Biochemist: The target is the molybdopterin synthase sulfur carrier subunit from Gammaproteobacteria.

Target sequence: MTVKIVFFANLREALGVDSVDLQVSGSSSVSTLISQLAKRYSSEWLELLTAENIRIAVNHEMINEDAVVVDGDEVAFFPPVTGG

Starting nanobody, numbered sequentially along the chain: QVQLQESGGGLEQPGGSLRLSCATSGVDLSLTFDGWYRQAPGKQRELVATFFPNGDTLYADFVEGRFTISRDNAKNTVYLQMNGLRPEDTAVYYCHAFSLRFRLPDGNKYWGQGTQVTVSS

Modelled complex:
Amino acid sequence: MTVKIVFFANLREALGVDSVDLQVSGSSSVSTLISQLAKRYSSEWLELLTAENIRIAVNHEMINEDAVVVDGDEVAFFPPVTGG
Amino acid sequence: QVQLQESGGGLEQPGGSLRLSCATSGVDLSLTFDGWYRQAPGKQRELVATFFPNGDTLYADFVEGRFTISRDNAKNTVYLQMNGLRPEDTAVYYCHAFSLRFRLPDGNKYWGQGTQVTVSS
Repeated sequence: MTVKIVFFANLREALGVDSVDLQVSGSSSVSTLISQLAKRYSSEWLELLTAENIRIAVNHEMINEDAVVVDGDEVAFFPPVTGG
Repeated sequence: QVQLQESGGGLEQPGGSLRLSCATSGVDLSLTFDGWYRQAPGKQRELVATFFPNGDTLYADFVEGRFTISRDNAKNTVYLQMNGLRPEDTAVYYCHAFSLRFRLPDGNKYWGQGTQVTVSS
């Protein structure tokens, strides 16, 4: 199972990539994808992807809570617009 | 209203142990990323450990197997067992929670007031 993770705005610069493909087994959730990204890359990824007021979309639809993710889904992270 | 309150800090000798507790209210710990950060004087706050909603854990490299994060959902409490304490572990330790439930008035990231840990050389 493969999920495409995309990053927008200054997250791309902070993480050094525009997107990653994440291989997972079976169905998953956004929270599990974040844990896998943090363990695969670094704790800095955890901090950036769980920043205050981060926004997350699954297949172009903003989520209001944790969401199920399946094969072929796209998960997008939008950094908070407030900040210095 | 989400509240986090740390306890269990204090003064220890090198090689000693402390157990930090974070009592939480207004949040479901089974749905949050729960963690500990620390900040020494003049330094930036740094991640120590995180307990993920799915039960996974992540530790900073400097932990080197000495600390264990755990969660008791029935007591709404997150713990940090700190063993093999070193003078470099001296800092204020903050409990932290992050939720994917985006409820605008309270935000989605929460901090405690901190508890001081001092390891004398």

Structural biologist: Every structure and effect here comes from a computed prediction, not a measurement.

Biochemist: How do the binder mutations Phe98Tyr, Phe102Leu and Gly107Arg, all in CDR3, alter the interaction?

Structural biologist: Phe98 rests on target Thr50 and Ile54, while Gly107 grazes target Asn53. Phe102 lies against target Ile54, Ile56, Ile63 and Asn64, sharing a backbone hydrogen bond with Asn64. The predicted interaction is diminished. Both Tyr98 and Leu102 lose Ile54, and Arg107 finds no steady partner. Binder Asn108 also loses its hydrogen bond to target Asn53. No single mutation can be blamed from this combination.

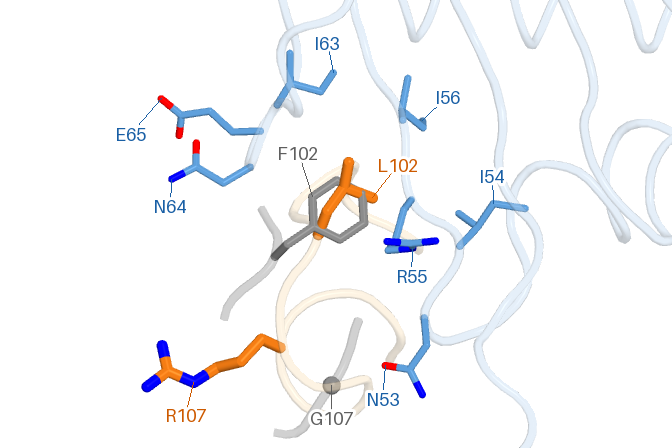
Phe102Leu and Gly107Arg near target Asn53, Ile54, Ile56 and Ile63, with old side chains gray, new ones orange and target residues blue. In every panel, a dashed line is a polar contact in that particular model; only those that persist from model to model count as bonds in the text.

Biochemist: If we introduce Asn54Ser and Leu58Val in CDR2, plus Phe102Tyr, should the binder improve?

Structural biologist: Asn54 hydrogen-bonds to target Thr32, Leu58 touches target Ser43, and Phe102 covers the isoleucine patch. No, expect a decline. Ser54 gives up the bond, although Val58 adds target Ala38, Lys39 and Leu46. Tyr102 hydrogen-bonds to the backbone of target Ile54 but leaves Ile56 and Ile63. Trading that nonpolar contact for a polar one may be costly.

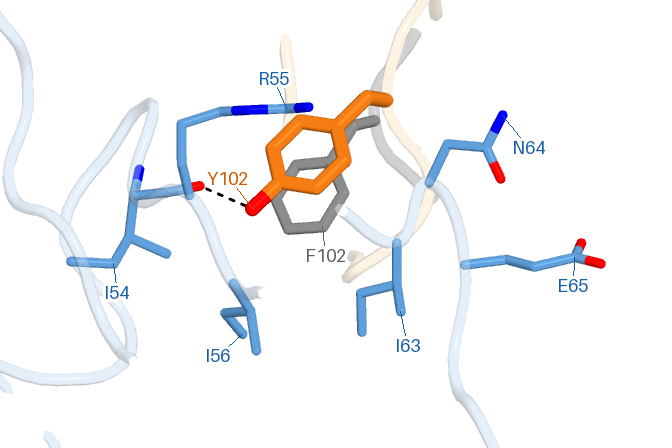
Phe102Tyr beside target Ile54, Arg55, Ile56, Ile63 and Asn64.

Biochemist: Where does Phe98Arg alone belong: stronger binder, weaker binder or no change?

Structural biologist: It replaces the ring on target Thr50 and Ile54. Weaker binder, the prediction says. Arg98 makes a salt bridge with target Glu47 and a hydrogen bond to Thr50, but leaves Ile54. Binder Asn108 and Lys109 lose their bonds to the target backbone. I infer that this spot prefers a nonpolar side chain, and that the new ion pair cannot repay the disruption.

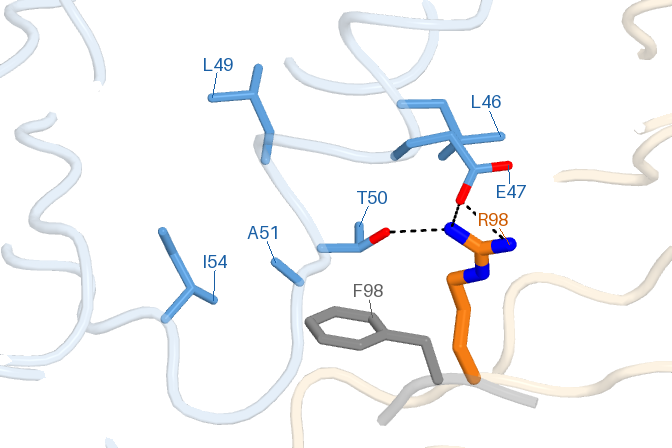
Phe98Arg near target Glu47, Thr50 and Ile54.

Biochemist: What does Asp106Val do to the interaction?

Structural biologist: Asp106, in CDR3, has no consistent contact with the target. The modelled interaction is essentially unaltered. Valine finds no partner either, so removing this charge probably happens too far from the interface to matter.

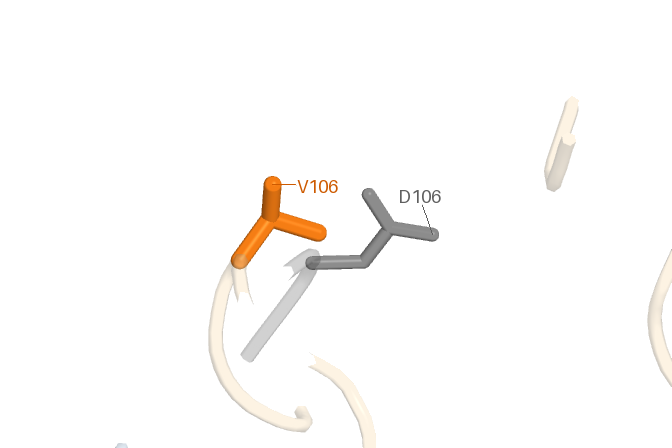
Asp106Val, with no target residue close enough to be drawn.

Biochemist: Should we expect an improvement from Asn54Ser by itself?

Structural biologist: Asn54 supplies the hydrogen bond to target Thr32. No, expect no meaningful change. The shorter serine only brushes target Ser35. The lost bond seems to be worth little, perhaps because water can satisfy the same groups.

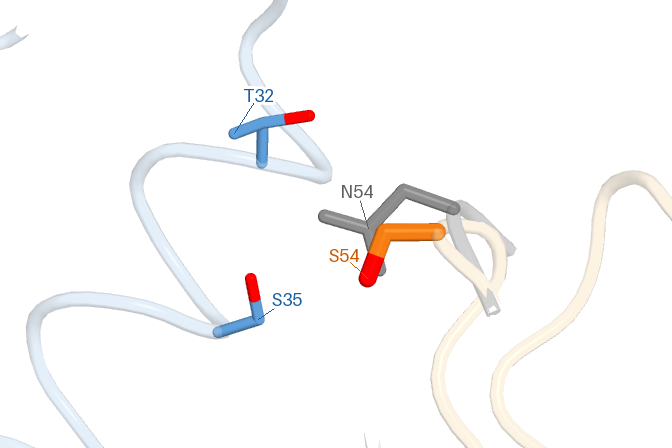
Asn54Ser beside target Thr32 and Ser35.

Biochemist: How would you classify Phe33Asp, Phe98Tyr and Lys109His together?

Structural biologist: Phe33, in CDR1, sits against target Ser31, Ile34 and Leu46, and Phe98 against Thr50 and Ile54. Lys109 touches target Glu52 and hydrogen-bonds to the Thr50 backbone. This is a much weaker predicted binder, with no reliable placement on the target. A carboxylate facing isoleucine and leucine is a plausible cause, though the other mutations may contribute.

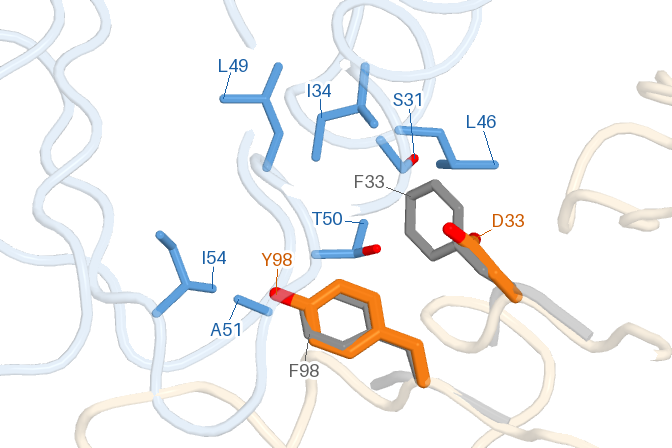
Phe98Tyr and Phe33Asp laid onto the parent's pose, near target Ile34, Leu46, Thr50 and Ile54.

Biochemist: How does the interaction respond to Phe98Tyr, Arg101His and Asn108Met?

Structural biologist: Besides Phe98 on target Thr50 and Ile54, these remove Arg101's salt bridge with target Glu65 and Asn108's hydrogen bond to the target Asn53 backbone. The computed interaction is diminished. Tyr98 keeps only Thr50, His101 leans on target Asp66, and Met108 skims target Glu52 and Ile54. The lost polar links may matter, but Tyr98 is also a suspect, since every candidate carrying it has declined.

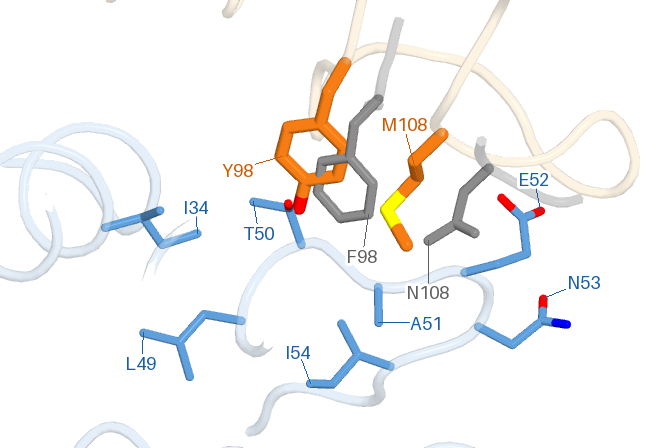
Phe98Tyr and Asn108Met near target Thr50, Glu52, Asn53 and Ile54.

Biochemist: Would Thr50Leu, Asp56Trp and Thr57Gln, all in CDR2, improve the binder?

Structural biologist: Binder Thr50 touches target Leu46. Asp56 lightly meets target Ser35 and Lys39, and Thr57 grazes that lysine too. No, expect a steep decline. The model cannot settle on a binding position, so I have no new contacts to describe. All three side chains grow, and they may crowd the target helix.

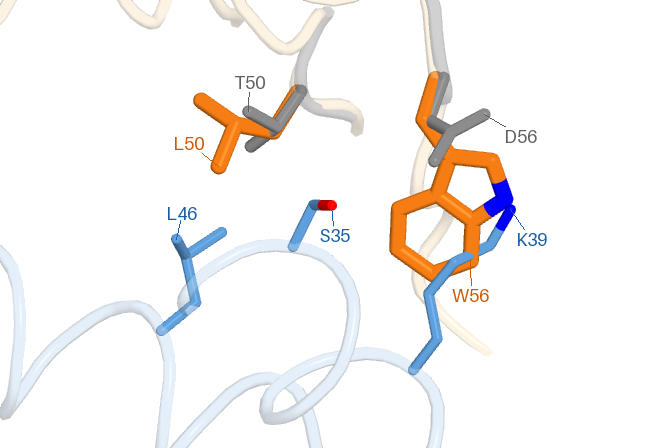
Asp56Trp and Thr50Leu laid onto the parent's pose, near target Ser35, Lys39 and Leu46.

Biochemist: Stronger, weaker or unchanged with Asp56Asn, Leu100Lys and Gly107Tyr?

Structural biologist: Leu100, in CDR3, nestles against target Val30, Ser31 and Asp66. Asp56 and Gly107 make only their glancing contacts, with target Ser35 and Lys39 and with Asn53 respectively. Far weaker in the prediction, with no trustworthy pose. Lysine may be a poor fit beside Val30 despite the nearby aspartate, but its effect is not isolated.

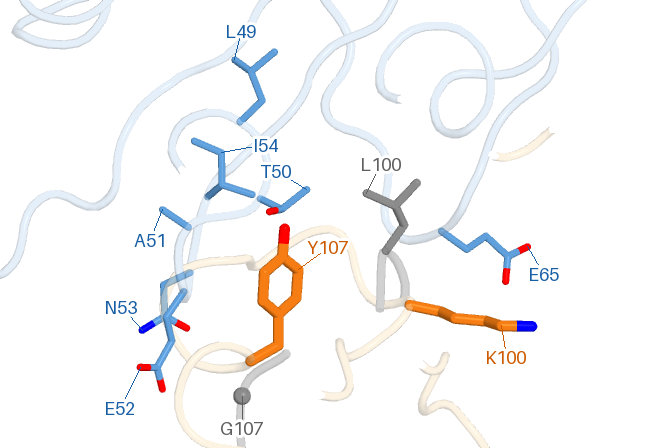
Leu100Lys and Gly107Tyr laid onto the parent's pose, with target Leu49 to Ile54 and Glu65.

Biochemist: What happens to the interaction with Leu100Tyr, Arg101Gly and Gly107Asn?

Structural biologist: Leu100 occupies the site by target Val30, Arg101 pairs with target Glu65, and Gly107 lies near target Asn53. The predicted interaction is greatly diminished, and the binder's position is uncertain. A bulky ring, a missing salt bridge and relocated glycine flexibility could each unsettle CDR3.

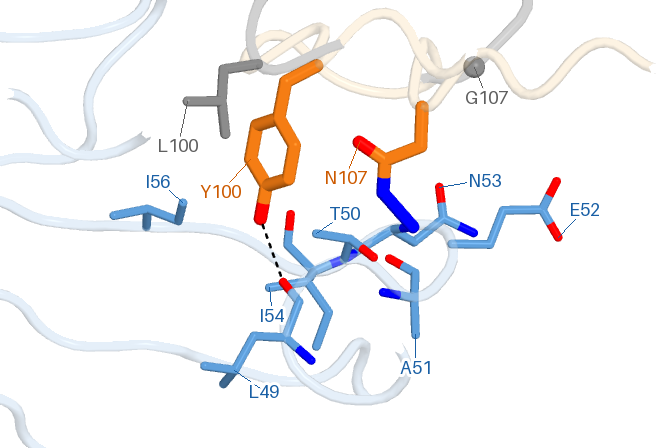
Leu100Tyr and Gly107Asn, with target Leu49 to Ile54 and Ile56.

Biochemist: If we introduce only Phe102Leu, should the binder improve?

Structural biologist: Phe102 spans the target's three isoleucines and Asn64. No, expect about the same binding. Leucine keeps target Ile56 and the backbone bond with Asn64, while binder Leu100 gains a backbone bond with target Glu65. An aromatic ring appears optional here. That points to Phe98Tyr, Gly107Arg or the combination as the trouble in the first candidate.

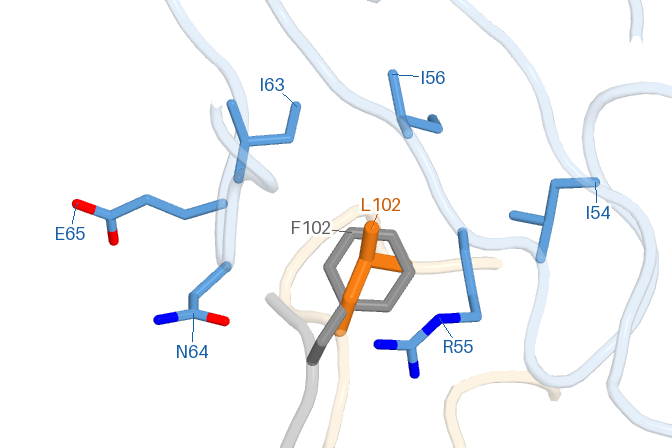
Phe102Leu beside target Ile54, Ile56, Ile63 and Asn64.

Biochemist: Which bin takes Ser99Val, Arg103Leu and Gly107Pro?

Structural biologist: In CDR3, Ser99 and Arg103 have no stable target partners, and Gly107 just reaches target Asn53. Weaker binder, as modelled. Leu103 picks up target Asn64, while Val99 and Pro107 make no lasting contact. Over in CDR2, Pro53 loses target Ser31 and Asn54 loses target Thr32. The local contacts do not explain the decline, though proline might distort the loop.

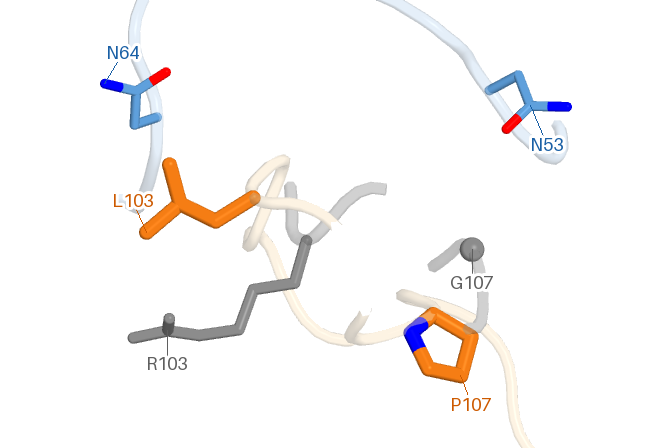
Arg103Leu and Gly107Pro near target Asn53 and Asn64.

Biochemist: How do Pro53Thr, Leu100Met and Lys109Asn alter the interaction?

Structural biologist: Pro53 rests on target Ser31, and Leu100 on Val30, Ser31 and Asp66. Lys109 meets target Glu52 and the Thr50 backbone. The predicted interaction is enhanced, so this becomes the parent sequence with all three mutations. Thr53 hydrogen-bonds to Ser31, Met100 reaches target Ile34 and forms a backbone bond with Asp66, and Asn109 keeps the lysine's contacts. Binder framework residue Leu47 also gains target Ser43 and Glu47. The binder may be seated better overall, but I cannot credit any one mutation.

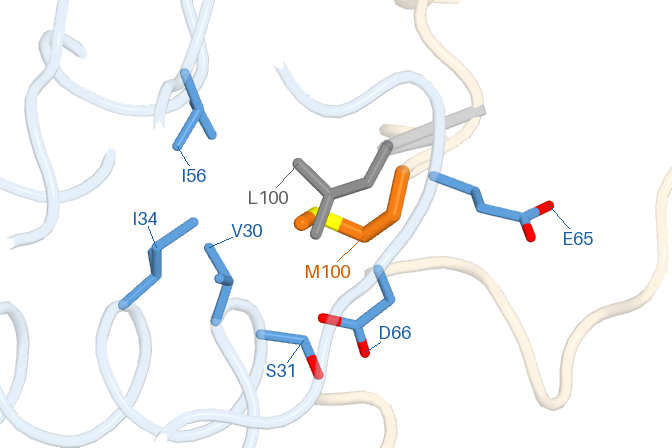
Leu100Met among target Val30, Ser31, Ile34 and Asp66.

Biochemist: Should Leu58Phe improve on that parent sequence?

Structural biologist: Leu58 now contacts target Ala38, Lys39, Ser43 and Leu46. Yes, improvement is expected, and Phe58 joins the parent sequence. It touches the same four residues, and binder Leu47 gains target Leu46, although binder Thr50, Asp56 and Thr57 each lose a contact. The broader ring probably covers this helical surface more fully, including the nonpolar stem of Lys39.

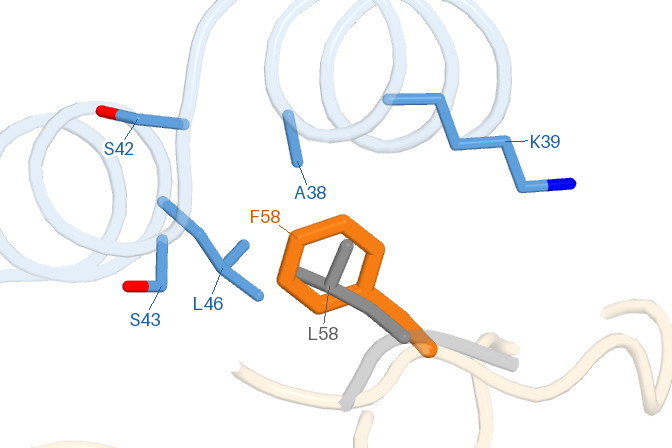
Leu58Phe against target Ala38, Lys39, Ser43 and Leu46.

Biochemist: Sort Phe98Met, Arg103Asn and Gly107Val for me.

Structural biologist: Phe98 still lies on target Thr50 and Ile54, Arg103 now touches target Asn64, and Gly107 grazes target Asn53. No real change is predicted, so the parent sequence stays. Met98 keeps Thr50, and binder Phe102 picks up the Ile54 it leaves. Asn103 loosens from Asn64, while Val107 meets target Glu52. Methionine may be an acceptable nonpolar substitute, though gains and losses could be cancelling.

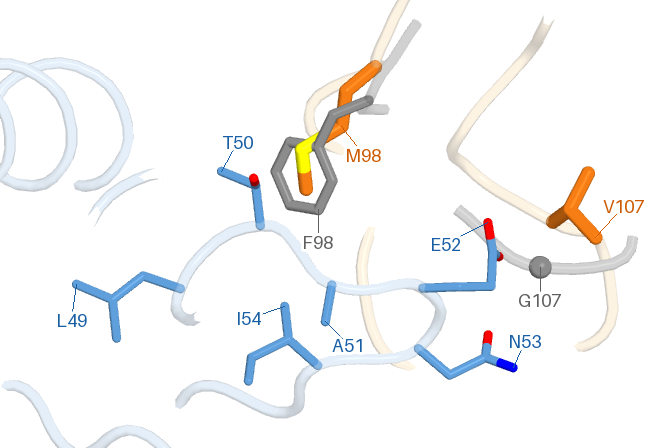
Phe98Met and Gly107Val near target Thr50, Glu52, Asn53 and Ile54.

Biochemist: How does the reversion Met100Leu affect the interaction?

Structural biologist: Met100 contacts target Val30, Ser31 and Asp66, with the backbone bond to Asp66. The computed interaction is practically unaltered. Leucine loses Val30 but retains the rest, including that bond. Either medium-sized hydrophobic residue seems to serve, and Met100 stays.

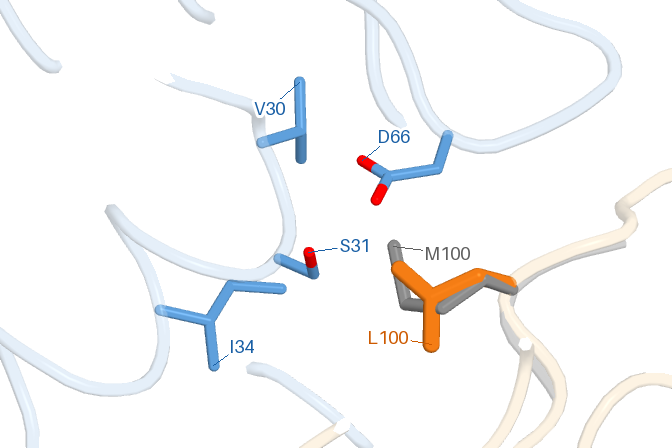
Met100Leu beside target Val30, Ser31, Ile34 and Asp66.

Biochemist: If we introduce Phe58Glu, should the binder improve?

Structural biologist: Phe58 covers target Ala38, Lys39, Ser43 and Leu46. No, expect a large decline. Glutamate forms a salt bridge with Lys39 but abandons the other three. Binder Asp56 loses its own salt bridge to that lysine, and binder Leu47 loses target Leu46. Apparently the mutation sacrifices nonpolar packing merely to swap one ion pair for another.

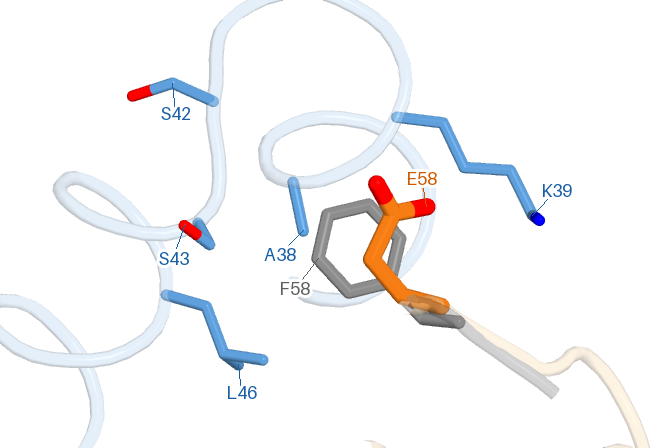
Phe58Glu near target Ala38, Lys39, Ser43 and Leu46.

Biochemist: In which bin do Phe58Ser, Met100Arg and Gly107Arg fall?

Structural biologist: They replace the ring by target Lys39 and Leu46, the methionine by target Val30, and the glycine near target Asn53. A far weaker binder is predicted, without a dependable pose. Stripping two hydrophobic contacts at once is a likely reason, though the three effects cannot be separated.

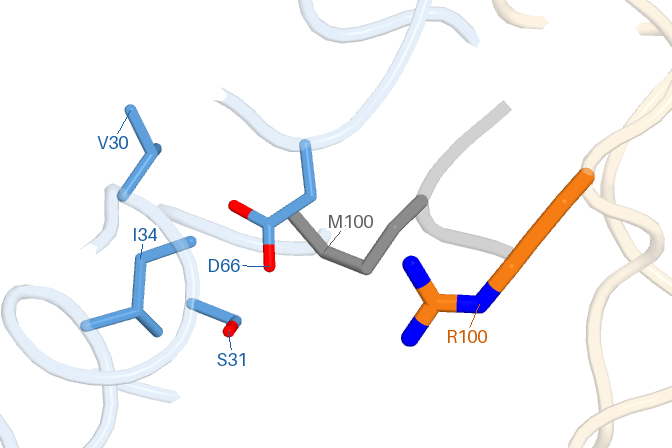
Met100Arg laid onto the parent's pose, beside target Val30, Ser31, Ile34 and Asp66.

Biochemist: What does the reversion Thr53Pro do to the interaction?

Structural biologist: Thr53 both touches and hydrogen-bonds to target Ser31. The modelled interaction is about the same, so Thr53 stays. Proline keeps the contact without the bond, and binder Asn54 regains its bond to target Thr32, which may compensate. Neither Thr53 nor Met100 is individually needed once Phe58 is present. That leaves their earlier gain with Asn109 unassigned, since Lys109Asn has no test of its own.

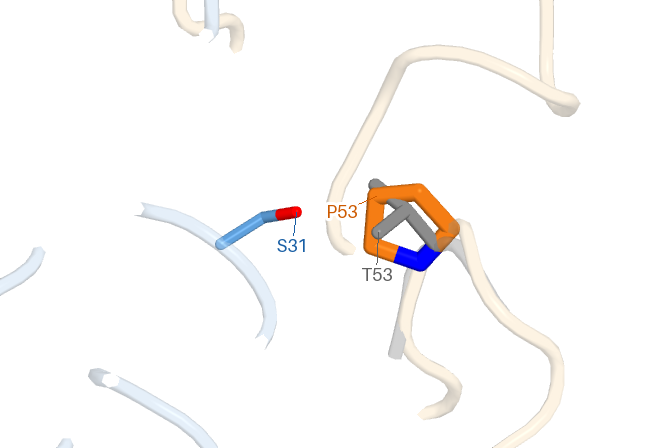
Thr53Pro beside target Ser31.

Biochemist: Which design is best overall?

Structural biologist: The one carrying Pro53Thr, Leu58Phe, Leu100Met and Lys109Asn. It is predicted to bind better than the start, with a confidently modelled interface.

Final sequence: QVQLQESGGGLEQPGGSLRLSCATSGVDLSLTFDGWYRQAPGKQRELVATFFTNGDTFYADFVEGRFTISRDNAKNTVYLQMNGLRPEDTAVYYCHAFSMRFRLPDGNNYWGQGTQVTVSS

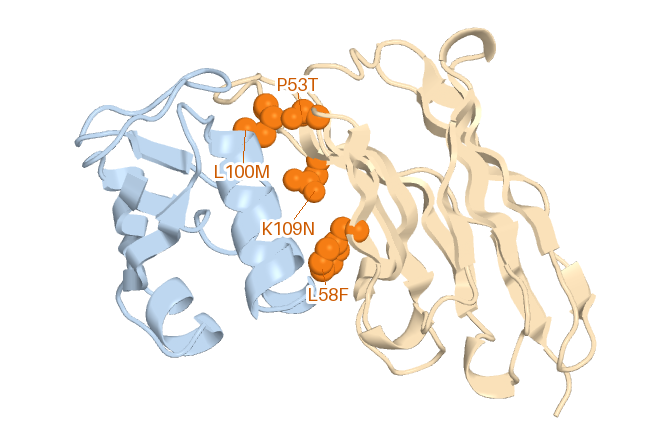
The whole final complex, with the target pale blue, the binder pale orange and side chains that differ from the start as orange spheres.

Biochemist: What does this target want from a binder?

Structural biologist: The predictions favor hydrophobic side chains across its helices and the neighboring strand. The clearest case is binder position 58, where phenylalanine beats leucine against target Ala38, Lys39, Ser43 and Leu46. They also favor keeping Phe33 against target Ile34 and Leu46, and a nonpolar residue at 98 over target Thr50. Binder position 100 accepts leucine or methionine by target Ser31 and Asp66, and 102 accepts phenylalanine or leucine against target Ile56.

Around these, the best model pairs binder Asp56 with target Lys39, and binder positions 100, 102, 108 and 109 hydrogen-bond to the target backbone. Binder positions 53, 54 and 106 tolerate the single mutations tried.

The predictions disfavor charge at binder positions 58 and 98, even when a salt bridge forms. Less certainly, because the evidence comes from combinations, they argue against charge at 33 or 100, tyrosine at 98, 100 or 102, and enlarging 50, 56 and 57 together.